Mutating a nanobody against a gammaproteobacterial peptidase

The starting design was a 121-residue nanobody lying across a helix and a neighbouring strand of a peptidase from Gammaproteobacteria. All structures and outcomes here come from computed predictions, with nothing measured.

Target sequence: MFKGWRYVYFTALWLAVAGQAAAHDLSHDEALKLHKKGKILSSQTFIDHALERHPKARLLELELEKKHHRYIYEVELLTVHGQVRELKFDASSGELLEDEEDD

Starting nanobody: QVQLVESGGGLVQAGGSLRLSCAASGFTDGYQITHWYRQAPGKEREWVAAITSGTGLTHYADSVKGRFTISRDNAKNTVYLQMNSLKPEDTAVYYCNVQNLIGLSHVEDYWGQGTQVTVSS

The nanobody's first two binding loops, CDR1 and CDR2, met the target helix around Asp48, while CDR3 followed the target strand from Arg58 to Leu62. Numbering is sequential along each chain. Each step tested one mutation against the reference, the best design up to that point.

The first step put phenylalanine in place of Tyr31, a CDR1 residue that rested on target Gln44 and Ile47 and hydrogen-bonded to Asp48. The mutation was predicted to be neutral and was not kept. The ring held its packing but lost the bond, perhaps offset by a new one between binder Thr52 and target Asp48.

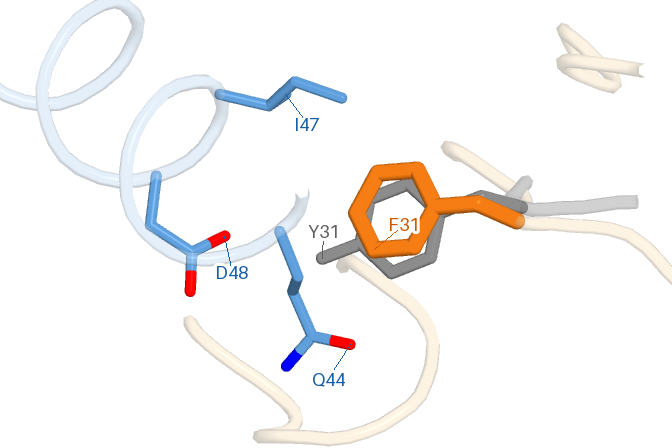
Phenylalanine (orange) in place of Tyr31 (gray), with target Gln44, Ile47 and Asp48 (blue). In every panel, a dashed line is a polar contact in that particular model; the text follows the consensus of the predictions, so the two can differ.

Next came proline in place of Tyr110, a CDR3 residue with no consistent target contact. This was expected to hurt. Proline made no lasting contact either, but binder Trp47, His59 and Val107 each lost some packing, suggesting that its constrained backbone altered how the nanobody sat.

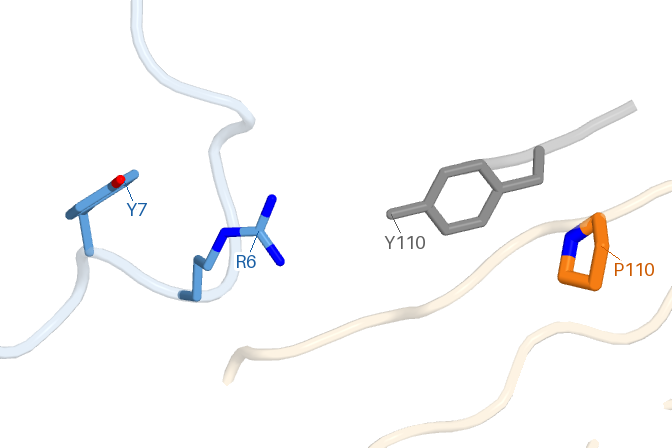
Proline in place of Tyr110, with target Arg6 and Tyr7.

Histidine was then tried in place of the same Tyr110. The prediction was neutral, so tyrosine stayed. Histidine also had no regular contact with the target, and presumably left the backbone freer than proline had.

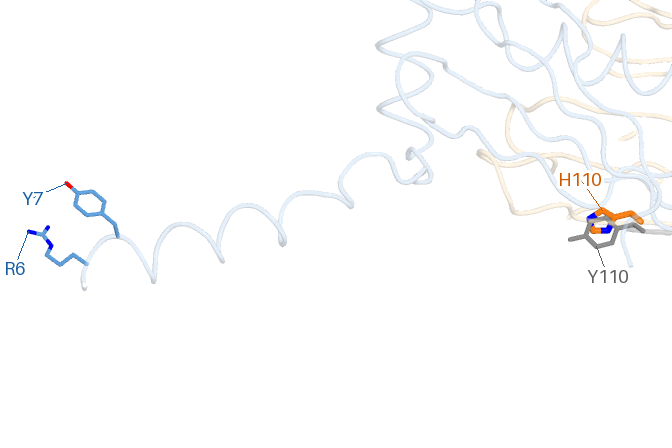
Histidine in place of Tyr110, with target Arg6 and Tyr7.

In CDR2, lysine went in place of Thr52, which only grazed target Asp48 and Leu51. It was predicted to be strongly deleterious, and the nanobody could no longer be placed reliably. The long, charged side chain may not have fitted, though there were no trustworthy contacts to check.

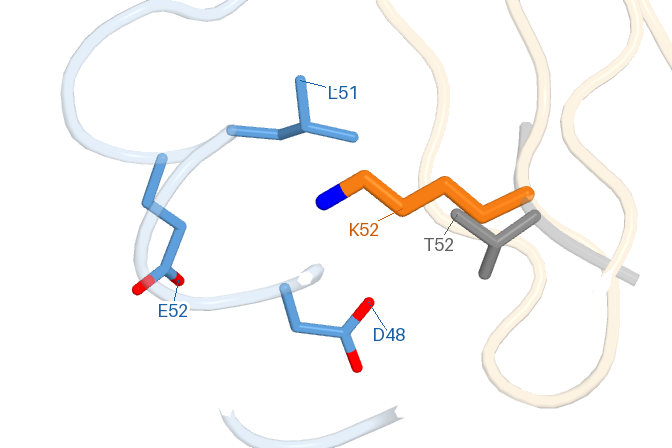
Lysine in place of Thr52, with target Asp48, Leu51 and Glu52.

Tryptophan in place of His106 changed a CDR3 residue that had no stable hold on the target. Binding was predicted to diminish. Tryptophan found no partner, and the backbone hydrogen bond between binder Leu104 and target Leu62 disappeared, possibly because the bulky ring disturbed the loop.

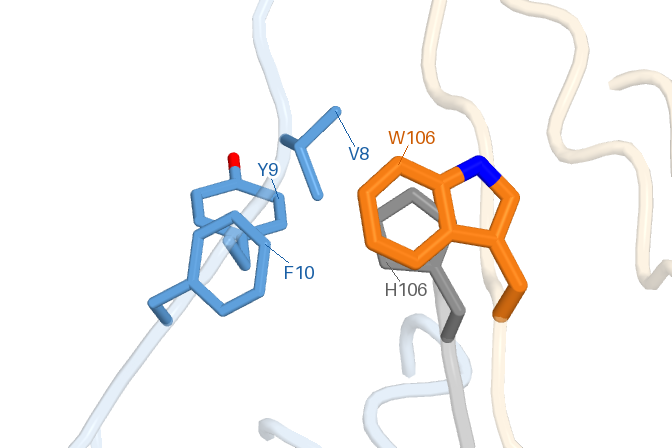
Tryptophan in place of His106, with target Val8, Tyr9 and Phe10.

One position along, methionine went in place of Val107, which lay against target Leu59. This was expected to help, and the design became the reference. Methionine kept that contact, and binder Tyr37 gained a hydrogen bond to target Arg58, although binder Leu101 lost some packing and Leu104 its backbone bond. A longer, flexible side chain may suit this hydrophobic patch, but the contacts did not clearly explain the gain.

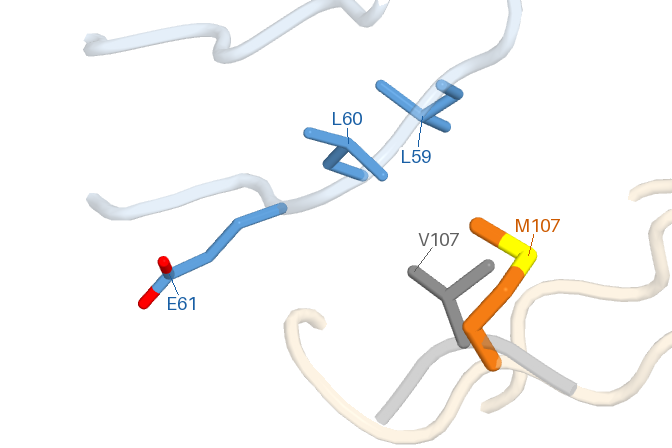
Methionine in place of Val107, with target Leu59, Leu60 and Glu61.

Back in CDR2, aspartate was put in place of Thr55, which touched and hydrogen-bonded to target Asp48. The mutation was predicted to diminish binding sharply, and no dependable bound arrangement emerged. Setting a negative charge beside the target's carboxylate probably turned an attraction into repulsion.

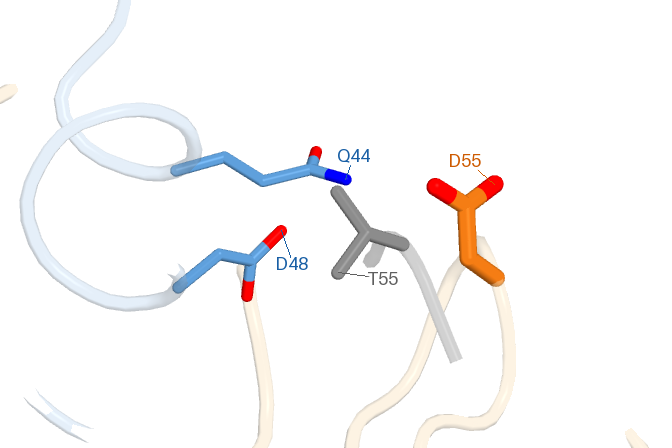
Aspartate in place of Thr55, with target Gln44 and Asp48.

The following step placed tyrosine in place of Leu104, a CDR3 residue then touching target His28, Leu62 and Tyr73. Predicted to be beneficial, it joined Met107 in the reference. The ring settled among target Ala31, Leu32, His35, Ile40, Ser42, Ser43 and Tyr73, with hydrogen bonds to His35 and the Leu41 backbone. The backbones of binder Tyr104 and Gly103 also bonded to target Tyr73 and Ser43, respectively. This pocket seemed to suit a large ring with a polar tip.

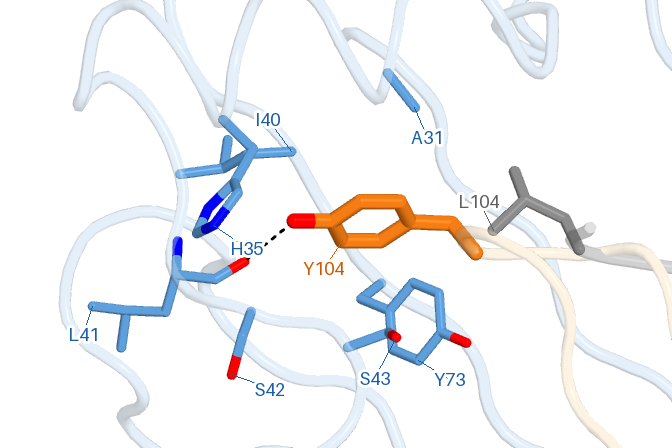
Tyrosine in place of Leu104, with target Ala31, His35, Ile40, Leu41, Ser43 and Tyr73.

Threonine in place of Tyr104 exchanged that pocket-filling ring for a short side chain that also carries a hydroxyl. It was expected to hurt badly. Threonine merely brushed the target around His28 and Leu62, and binder Gly103 lost its hydrogen bond. A hydroxyl apparently did little without the ring's reach and bulk.

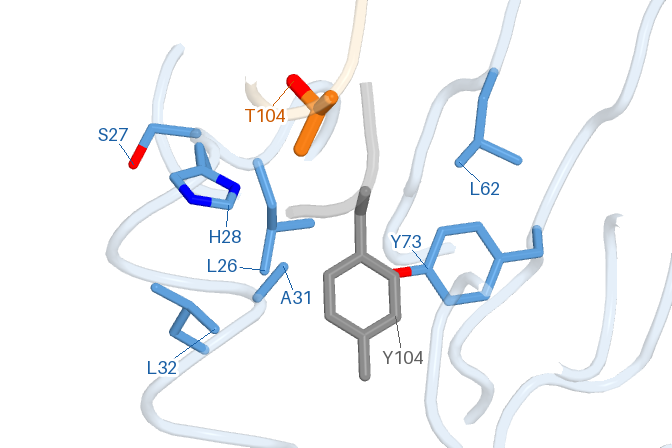
Threonine in place of Tyr104, with target His28, Ala31, Leu62 and Tyr73.

Asparagine was next put in place of Thr55, the hydrogen-bond partner of target Asp48. It was predicted to be neutral and was not carried forward. The bond survived, consistent with a need for a donor here, which threonine and asparagine supply and aspartate does not.

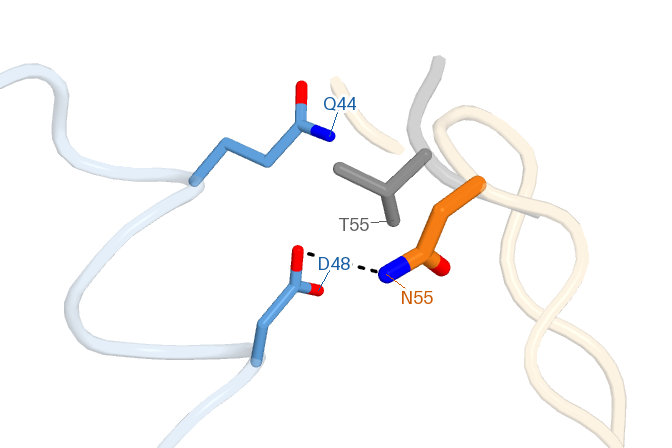
Asparagine in place of Thr55, with target Gln44 and Asp48.

In CDR3, tyrosine went in place of Leu101, which sat against target Ile47 and Leu62. The predicted effect was severely deleterious. Tyrosine kept those contacts, reached target Leu59 and bonded to its backbone, but binder Gln99 and Met107 lost their packing on that strand. The larger ring probably crowded out its neighbours.

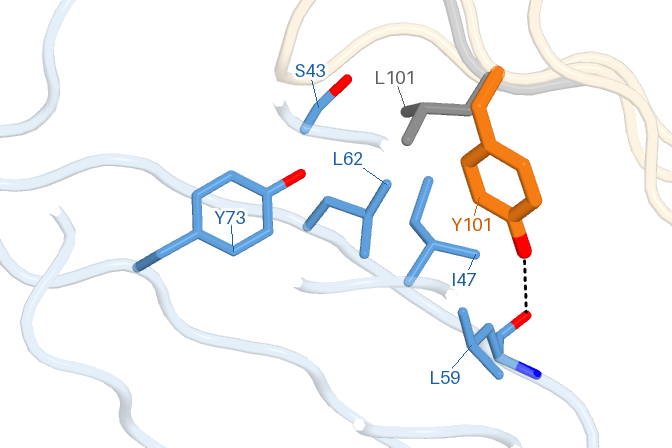
Tyrosine in place of Leu101, with target Ile47, Leu59 and Leu62.

Phenylalanine in place of Tyr104 removed only the hydroxyl, which had bonded to target His35 and Leu41. This was predicted to diminish binding. The nanobody shifted, and the ring moved toward target Ser27, His28, Leu62 and Leu64, suggesting that the hydroxyl had anchored it in the pocket.

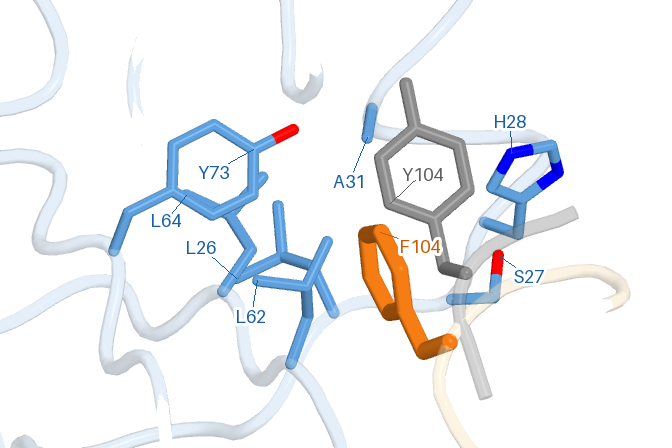
Phenylalanine in place of Tyr104, with the old binder overlaid on the new pose and target Ser27, His28, Leu62 and Leu64 shown.

Next door, valine went in place of Ser105, which made only glancing contact with target Leu62. The mutation was predicted to boost binding and entered the reference. Valine packed against target His28 and Glu63, while binder Tyr104 added packing on target Leu41. Its branched, nonpolar side chain likely covered surface that serine had left open.

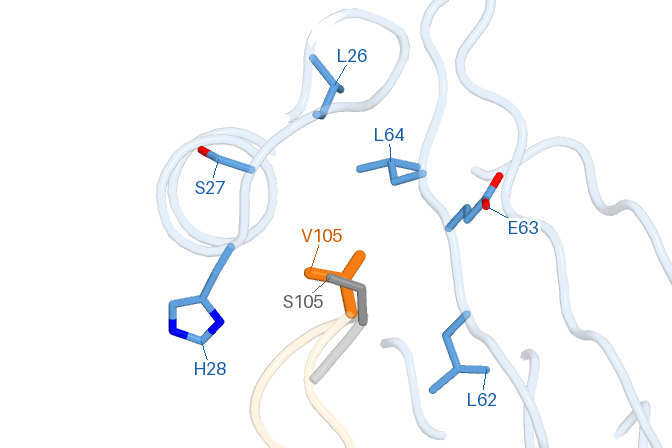
Valine in place of Ser105, with target His28, Leu62 and Glu63.

Lysine was then tried in place of Leu57, a CDR2 residue leaning on target Asp48. It was expected to hurt greatly. Lysine still touched Asp48 but formed no salt bridge, and binder Asn97 lost its hydrogen bond to target Arg58. Partly burying an unpaired charge may have been costly, though the contacts hardly explained so large a drop.

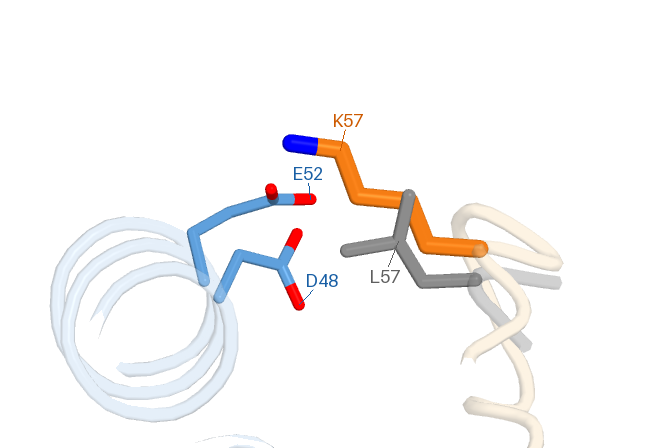
Lysine in place of Leu57, with target Asp48 and Glu52.

Glutamine in place of Asp109 altered the CDR3 residue that formed a salt bridge with target Arg58. With a neutral prediction, the reference stood. Glutamine hydrogen-bonded to the same arginine, as did binder Tyr37, while binder Asn97 let go. Uncharged polar partners seemed able to stand in for the charge pair.

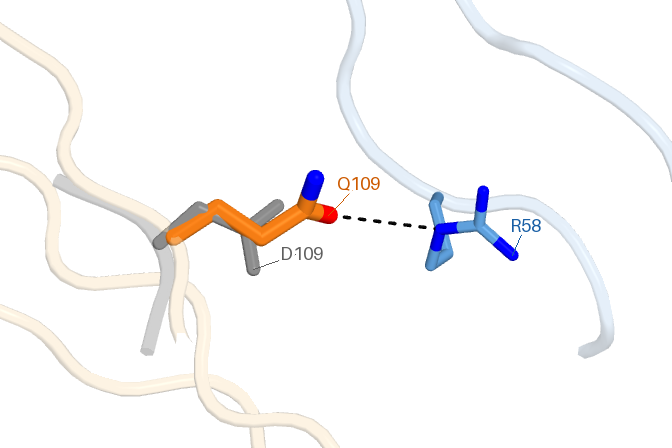
Glutamine in place of Asp109, with target Arg58.

Isoleucine went in place of Thr52, which lightly touched target Asp48 and Leu51. This was predicted to be deleterious. Isoleucine packed against Leu51, but binder Thr55 and Leu57 lost their hold on target Asp48. As with lysine, extra bulk here may have unsettled CDR2.

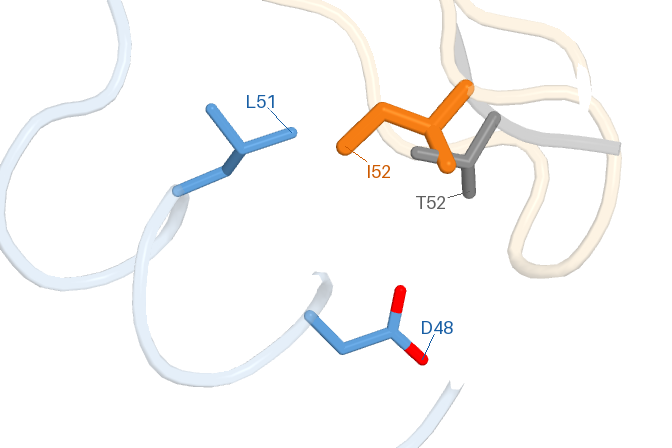
Isoleucine in place of Thr52, with target Asp48 and Leu51.

Asparagine was tried in place of Tyr104, whose ring filled the pocket by target His35 and Leu41. Binding was predicted to diminish steeply. Asparagine hydrogen-bonded to target Ser43 and kept the backbone bond to Tyr73, but most of the packing vanished. Polar contacts alone apparently could not replace the ring.

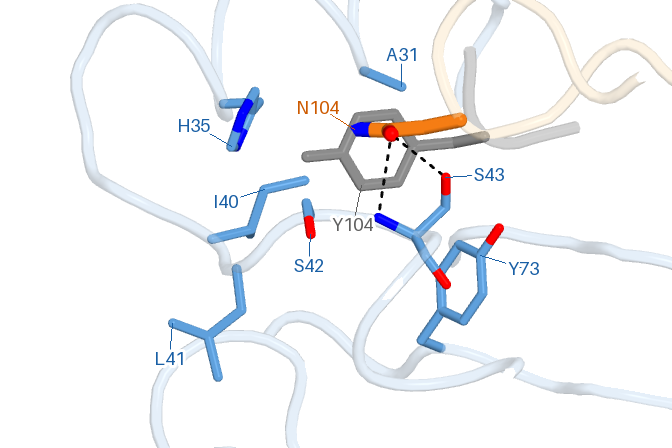
Asparagine in place of Tyr104, with target His35, Leu41, Ser43 and Tyr73.

The best design overall carried Tyr104, Val105 and Met107. Together they were predicted to boost binding greatly over the start, with a confidently modelled interface.

Final nanobody: QVQLVESGGGLVQAGGSLRLSCAASGFTDGYQITHWYRQAPGKEREWVAAITSGTGLTHYADSVKGRFTISRDNAKNTVYLQMNSLKPEDTAVYYCNVQNLIGYVHMEDYWGQGTQVTVSS

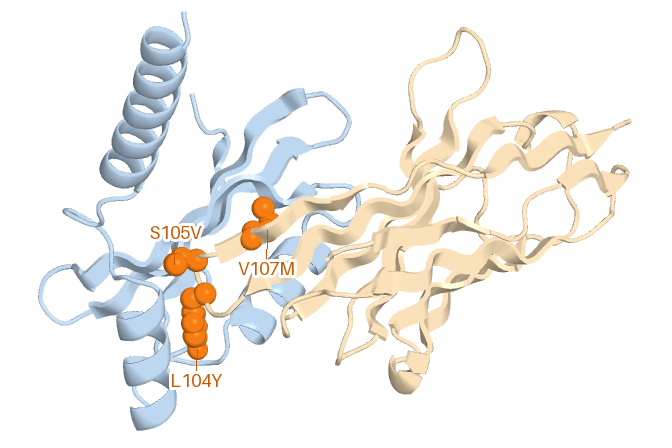
The final complex, with the target pale blue, the nanobody pale orange and the mutated side chains as orange spheres.

For this target, the predictions favored tyrosine at binder position 104, with a ring to fill the pocket and a hydroxyl to reach target His35 and Leu41. Around it they preferred nonpolar side chains: binder Leu101 on target Ile47 and Leu62, binder Val105 on target His28 and Glu63, and binder Met107 on target Leu59 and Leu60. Target Asp48 suited an uncharged hydrogen-bond donor at binder position 55, and target Arg58 accepted aspartate or glutamine at 109. Either tyrosine or phenylalanine served at binder position 31. Elsewhere on the binder, the predictions argued against larger residues at 52, a negative charge at 55, lysine at 57, bulky rings at 101 and 106, and proline at 110.